# Mutating a nanobody against an ArsR-type helix-turn-helix protein

The target is a bacterial HTH ArsR-type domain-containing protein: MNENQIETALIKLFGSTSRARILLFLFQNPQQSYYQREIMFEAGLSLQAAQRELKNLCVLGIIQKQETKSRVYYHINQTSPYYEPLKQISQVVEMDHDSGK

The starting binder is a nanobody (VHH): QVQLQESGGGLVMTGGSLRLSCAVSGRTSSLKGVAWFRQAPGKEREFVSGMALLFGTTYSADSVKDRFTISRDKTKNTVYLQMNSLKPEDTAVYYCAAARKGGLVLEGRAEDFDYWGQGTQVTVSS

Predicted starting complex, target first:
Amino acid sequence: MNENQIETALIKLFGSTSRARILLFLFQNPQQSYYQREIMFEAGLSLQAAQRELKNLCVLGIIQKQETKSRVYYHINQTSPYYEPLKQISQVVEMDHDSGK
Amino acid sequence: QVQLQESGGGLVMTGGSLRLSCAVSGRTSSLKGVAWFRQAPGKEREFVSGMALLFGTTYSADSVKDRFTISRDKTKNTVYLQMNSLKPEDTAVYYCAAARKGGLVLEGRAEDFDYWGQGTQVTVSS
């Protein structure tokens, strides 16, 4: 199953395009911190929609926010009890694109 | 290593249309974004349109957003720039660029792109 099929499945599972896209994006590189603007651009969200979904994920303890005077960025909370389940959900349908070559 | 090869440039009349292609080969699984830039004689290279590859989210410069559309064919590893309603000021060398970084490449900064094609000339005559 490719990335489009994974996205569609998770949109239906979570009932939210915004939440599905943010989770799929962050779990591409769980060790990485991302600027709020990068998450917003990648997921195709308005500033308000991105802030709302990111706030909800922070409240759940799935991600953590880091603020400086000029920048807002987030990373996955790898100590969350939801970390391994969500990581596996984000990888359930991912196929090795290099197979056969 | 990633290789980019543009095609589809040429001479076209004002008001015409042209589609540029960018064939992407090599270790493409590391790529998170692609974009088109252009450089007119005597000007700096400027961002035209870009795509964040994970979800296909696109952004274009204000000067072209109503006329140019970036797209891709995943099965052919090819990125396109559809250019409509062309104007003489669109005359430039057009470059395909690719990056290992995601959504920030849509801010249009050339330094965020790791790989570049050699460019294809687009000339729009009056």

Residues are numbered sequentially along each chain, not by an antibody scheme. All structures and binding outcomes here are computed, not measured.

The site is largely helical. In the binder's CDR2, L54 rests on target F25 and Q28, F55 on target E7, R21 and L24, and Y59 on target F41. Binder A52, T57 and G103 gather around target E42. In CDR3, L104 meets target Y35 and E38, L106 meets target F41, and E107 forms a salt bridge with target R37.

Each mutant is built on, and compared with, the best design so far, called the reference. Mutations are always in the binder.

## 1. Y59L and G103V

This mutant is predicted to engage the target less strongly than the reference. Leucine replaces the ring lying against target F41, and valine adds bulk where the glycine backbone hydrogen-bonds to target E42. The mutant cannot be placed reliably, so its contacts are unknown and either mutation could be responsible.

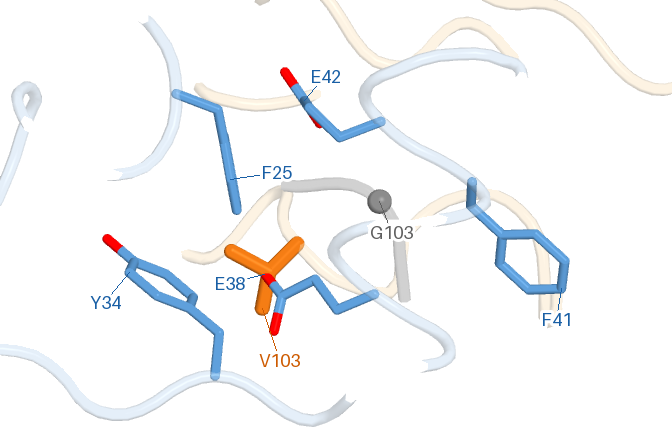
G103V near target E38, F41 and E42, with the mutant laid onto the reference pose, the old side chain gray, the new one orange and target residues blue. Each close-up shows one of several predicted models, with close polar atoms joined by dashes; the description keeps to bonds found in a majority of the models.

## 2. A52E and G102Y

The pair makes a far worse predicted binder, with no dependable pose. A52 sits against target E42, so a glutamate there may be repelled. G102 only grazes target E38 and E42, and its loop may lack room for tyrosine.

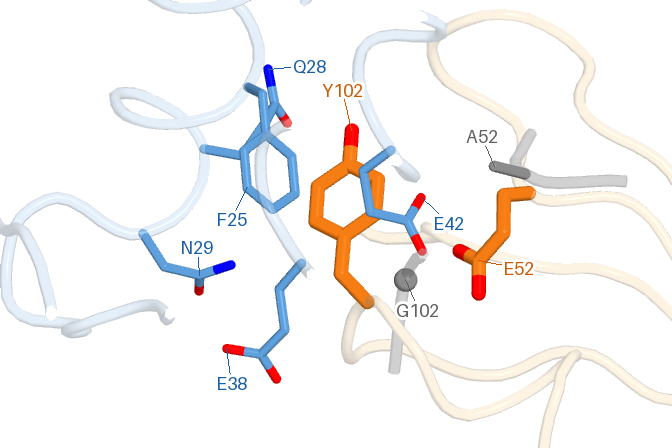
G102Y and A52E near target F25, E38 and E42.

## 3. L54H, F55N and Y59M

Predicted engagement fades sharply. L54 and F55 cover the target patch around L24 and F25, which the more polar histidine and asparagine probably suit less well. Methionine also removes the ring facing target F41. The pose is too uncertain to separate these effects.

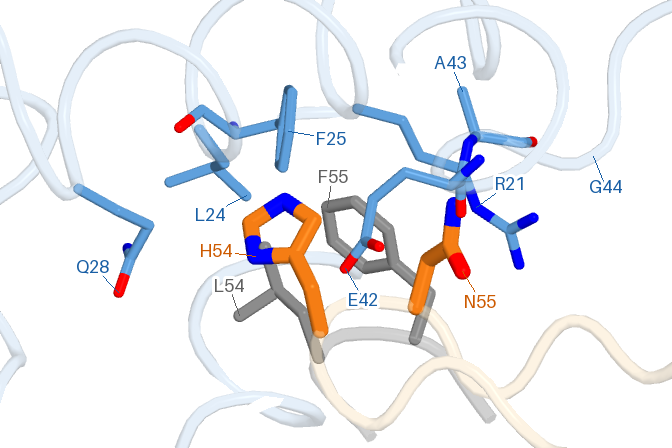
F55N and L54H near target R21, L24, F25 and Q28, with the mutant laid onto the reference pose.

## 4. L54K and G103M

This mutant performs worse than the reference in the prediction. K54 keeps leucine's contact with target Q28 but loses target F25. M103 retains the backbone hydrogen bond to target E42 and reaches target E38, while binder T57 and G102 gain hydrogen bonds. Losing the nonpolar contact with F25 may outweigh these additions.

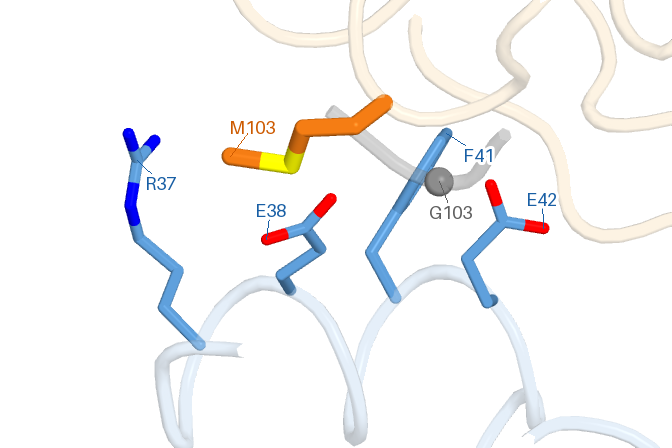
G103M beside target E38, F41 and E42.

## 5. F55L and G103Y

With these mutations, the binder is expected to hold the target more loosely, and its placement becomes uncertain. Leucine is hydrophobic but lacks the broad face that F55 presents to target E7, R21 and L24. Tyrosine may also crowd the backbone bond from position 103 to target E42.

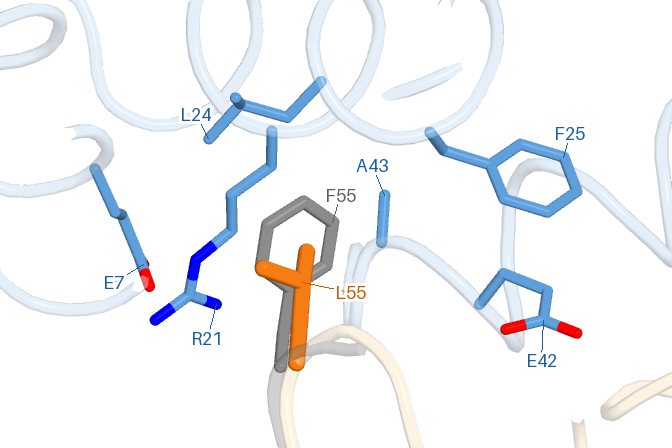
F55L among target E7, R21 and L24.

## 6. F55Y, G102L and G103Q

The triple mutant is modelled as engaging the target far less strongly. No trustworthy pose emerges. Tyrosine adds a hydroxyl to the ring beside target L24, and both glycines near target E42 acquire side chains, which could restrict how CDR3 bends.

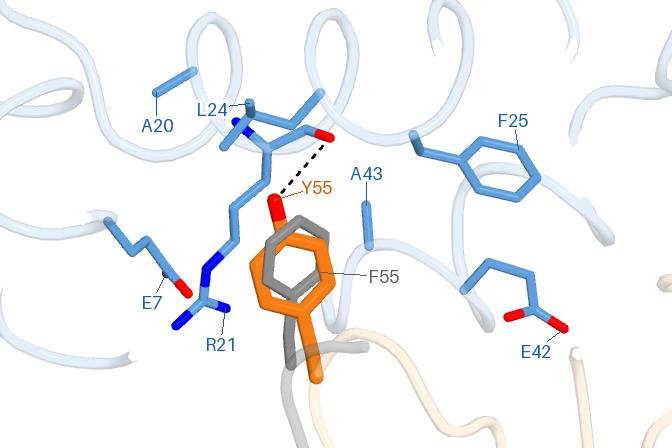
F55Y among target E7, R21 and L24.

## 7. F55S, L104P and L106F

This is predicted to be a far worse binder than the reference. Serine removes the ring from the target's R21 and L24 patch, proline constrains the backbone near target Y35 and E38, and phenylalanine enlarges the side chain against target F41. Without a settled pose, any of these could be the cause.

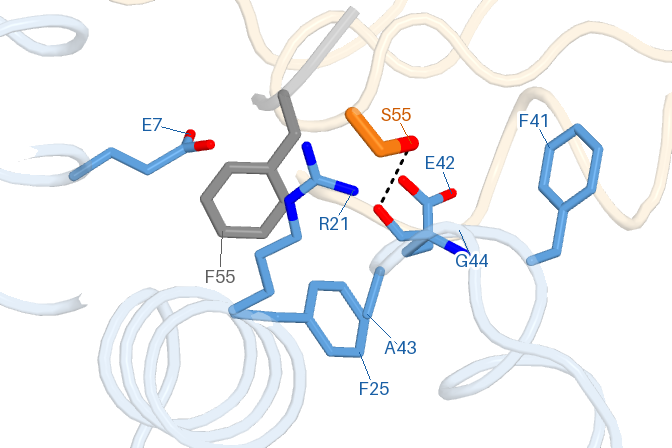
F55S near target E7, R21 and F25.

## 8. F55M and Y59N

Computed engagement falls steeply, and the binder finds no reliable position. Both mutations remove aromatic rings, one against target R21 and L24 and the other against target F41. Flexible methionine and small, polar asparagine plausibly replace those flat surfaces poorly.

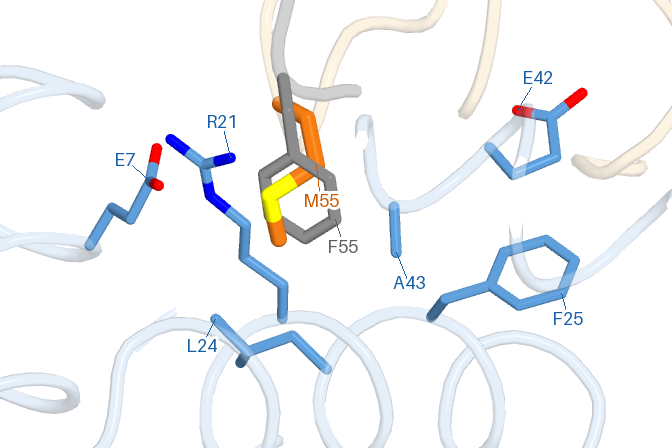
F55M among target E7, R21 and L24.

## 9. Y59F, K101R and G103V

This mutant is predicted to outperform the reference. F59 keeps a ring on target F41. Where K101 has no lasting contact, R101 forms a salt bridge with target E38. V103 also touches E38 and preserves the backbone bond to target E42. Binder K32 and G102 gain hydrogen bonds to target Q28 and E42, respectively.

G103V also appears in mutant 1, so valine is evidently tolerated in some contexts, and suspicion there shifts toward Y59L. All three mutations carry forward into the new reference, though none can be credited alone.

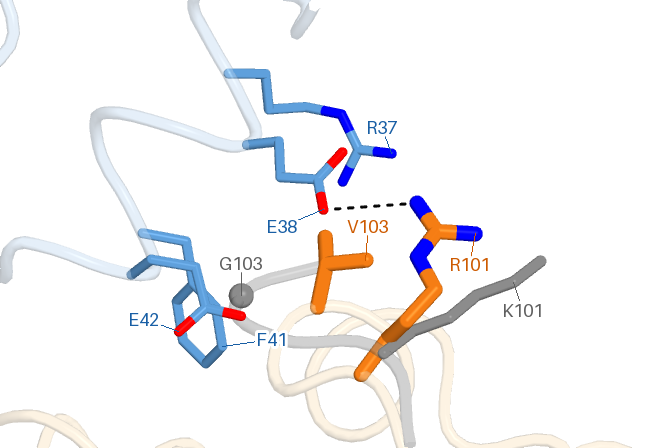
G103V and K101R near target E38 and E42.

## 10. A52L, V103F and V105I

Once these mutations are made, predicted binding is much looser. In the reference, binder A52 and V105 both touch target F41, and V103 touches target E38. Enlarging all three may overfill the space, although no reliable pose is available to show it.

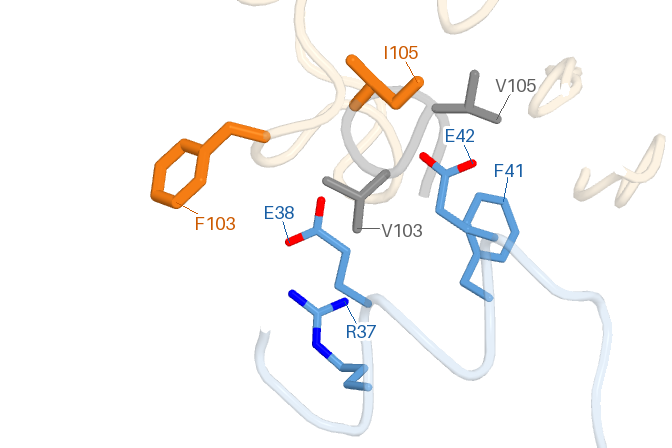
V103F and V105I near target E38 and F41, with the mutant laid onto the reference pose.

## 11. R101E and L106I

The model has this mutant engaging far less strongly, with an uncertain pose. R101E turns the salt-bridge partner of target E38 into a like charge, a plausible source of repulsion. Isoleucine also reshapes the side chain lying against target R37 and F41.

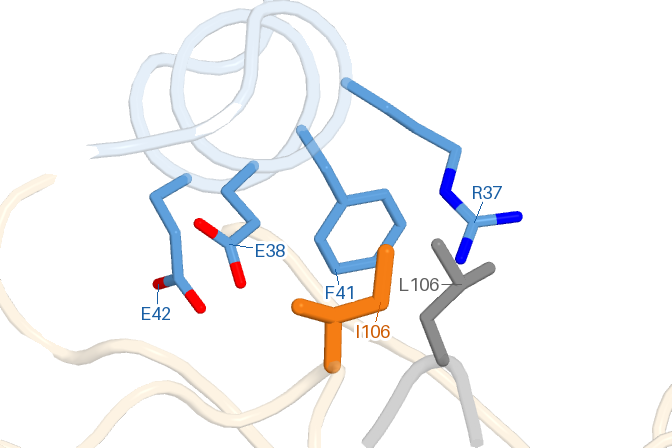
L106I beside target R37 and F41.

## 12. T57S and L104S

The double mutant is a better predicted binder. Like threonine, S57 touches target F41 and hydrogen-bonds to its backbone, but it also bonds to the backbone of target E42. Dropping the methyl group may let the hydroxyl settle closer. Position 104 has no lasting contact in either this mutant or its reference, so contacts do not reveal its role. Both serines join the reference.

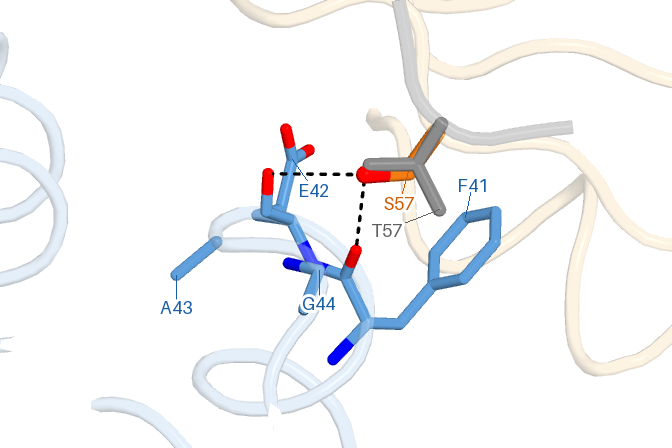
T57S beside target F41, E42 and G44.

## 13. S57G and G102P

Engagement is predicted to weaken. Glycine loses the serine's hydrogen bonds and only brushes target F41. P102 presses against target F25 and E42, but proline has no backbone NH to donate, and the hydrogen bond to E42 disappears. The binder shifts, gaining some packing but losing the L54 contact with target Q28 and the salt bridges from K74 and R101 to target E3 and E38.

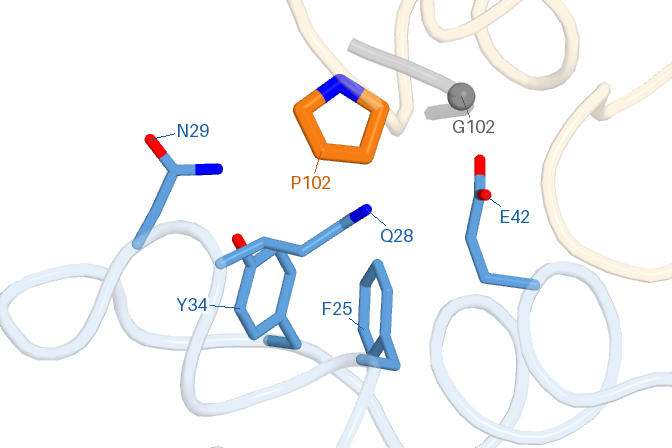
G102P near target F25 and E42, with the reference laid onto the new pose.

## 14. L54F, F55Y and G102P

This mutant performs far worse in the model. F54 adds target L24 to its contacts, while Y55 gives up L24 and meets target A43. P102 again trades a hydrogen bond for packing. Binder R101 loses target E38, and binder E107 now lies close to that same acid. The unfavorable charge arrangement may outweigh the added packing.

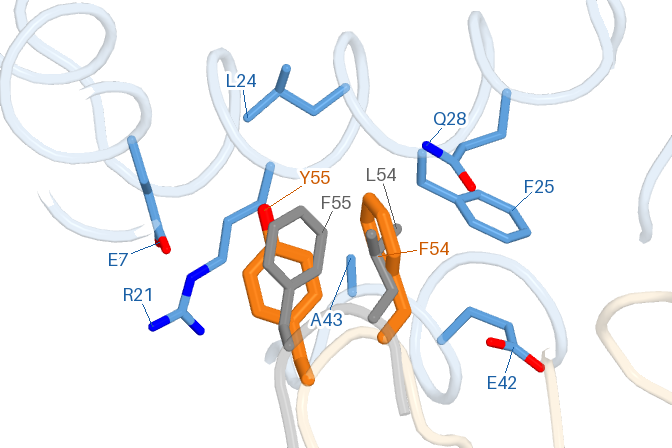
F55Y and L54F near target R21, L24, F25 and Q28.

## 15. A52G, S57R and G102A

With this set, the binder is expected to bind much more loosely and cannot be placed with confidence. Glycine removes the methyl touching target F41, arginine replaces a small hydroxyl group held against the target backbone, and alanine may disturb the loop that bonds to target E42.

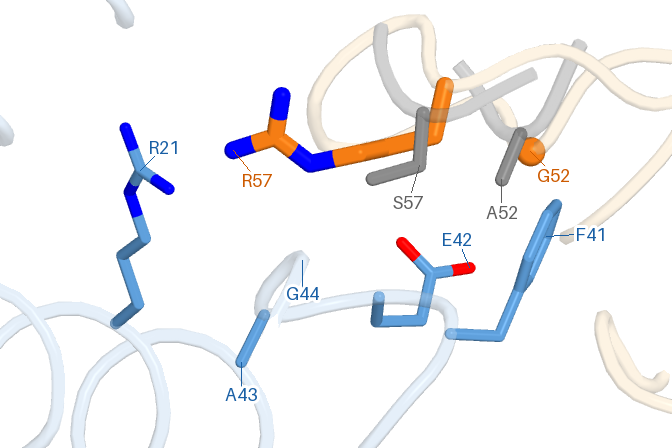
S57R and A52G near target F41, E42 and G44.

## 16. K32S and S57W

This mutant is predicted to engage far less strongly, and its pose is unresolved. Binder K32, in CDR1, only skims target Q28, whereas S57 nestles against the backbone of target F41 and E42. Tryptophan's bulk is therefore the likelier culprit, though it is not tested alone.

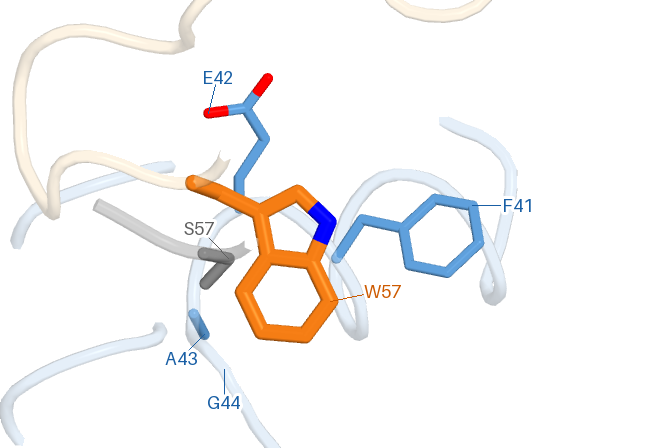
S57W beside target F41, E42 and G44.

## 17. V105I and E107D

The result is a better predicted binder than the reference. I105 keeps the contact with target F41 using a slightly larger side chain. E107 has no steady partner in this reference, but D107 forms a salt bridge with target R37, perhaps because the shorter side chain positions the charge better. Binder F55 also gains target A43.

Both mutations carry forward. The tolerance of V105I here suggests that A52L or V103F is the trouble in mutant 10.

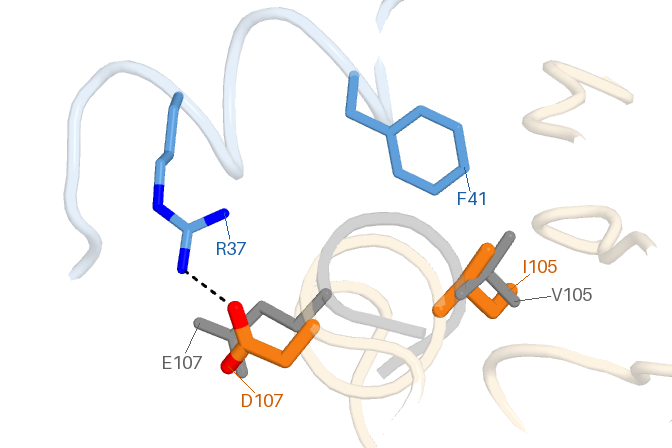
V105I and E107D beside target R37 and F41.

## 18. V103G and D107L

Modelled engagement declines. Leucine cannot pair with the charge of target R37, and glycine gives up the contact with target E38, though its backbone bonds to target E42. The pose moves: binder R101 exchanges target E38 for a hydrogen bond to target Q32, and S57 loses its bond to the backbone of target G44. New contacts from binder K32 and L54 apparently do not compensate.

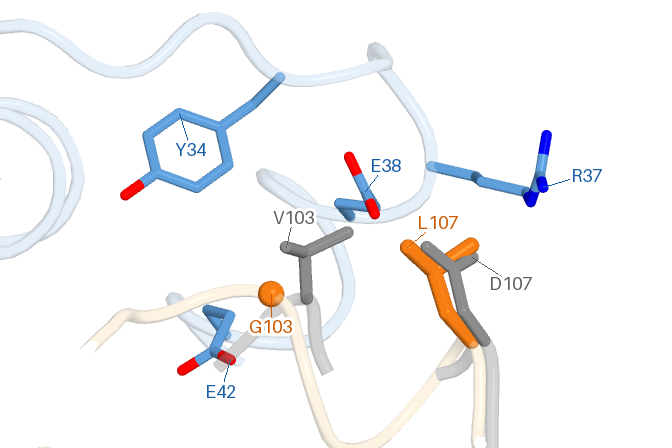
V103G and D107L near target R37, E38 and E42, with the reference laid onto the new pose.

## 19. L31I, F59Y and D112G

This mutant is predicted to perform on par with the reference, which is retained. Positions 31 and 112 have no lasting target contact before or after, and tyrosine rests on target F41 as phenylalanine does. Binder R101 loses its salt bridge, while V103 gains contacts with target Y34 and E42, possibly offsetting the loss.

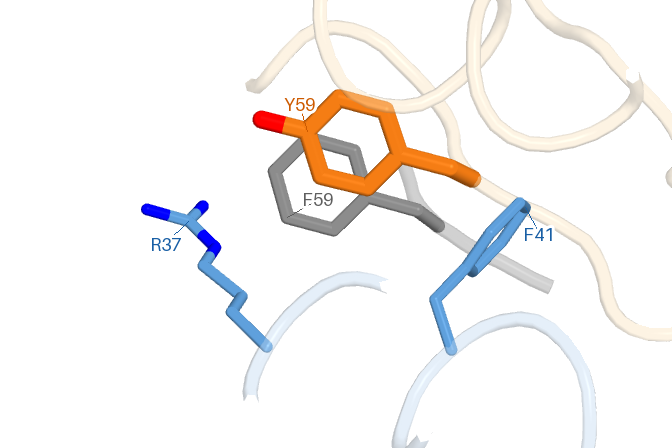
F59Y near target R37 and F41.

## The resulting design

The best design is mutant 17, carrying T57S, Y59F, K101R, G103V, L104S, V105I and E107D. It is predicted to bind far better than the starting nanobody, and its interface is modelled with confidence.

Its sequence is: QVQLQESGGGLVMTGGSLRLSCAVSGRTSSLKGVAWFRQAPGKEREFVSGMALLFGSTFSADSVKDRFTISRDKTKNTVYLQMNSLKPEDTAVYYCAAARRGVSILDGRAEDFDYWGQGTQVTVSS

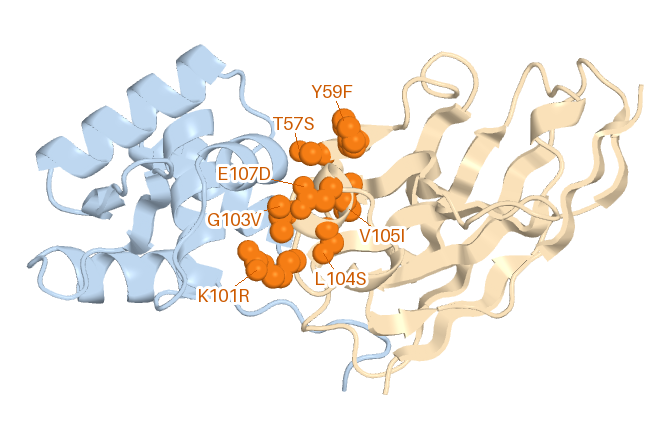
The final complex, with the target pale blue, the binder pale orange and side chains that differ from the start as orange spheres.

## What this target wants

Every mutant changes several residues, so these preferences are inferences. The predictions favor surrounding target F41 with binder A52, I105, L106 and an aromatic ring at 59, either phenylalanine or tyrosine. A small hydroxyl side chain at 57, preferably serine, suits the neighboring target backbone.

On the target patch formed by E7, R21, L24, F25 and Q28, they favor binder L54 and F55. Every mutant that replaces either fares worse, even with similar side chains. At the rim, binder K32 hydrogen-bonds to target Q28 and N29, and framework K74 to target N4.

In CDR3, they favor complementary charges: D107 for target R37 and R101 for target E38, although the latter bridge can be lost without a net predicted cost when other contacts form. Glycine suits position 102, and valine at 103 adds contact with target E38.

The predictions argue against acids near target E38 and E42, bulky residues at binder positions 52 and 57, any replacement tried for G102, and removing the rings at 55 and 59.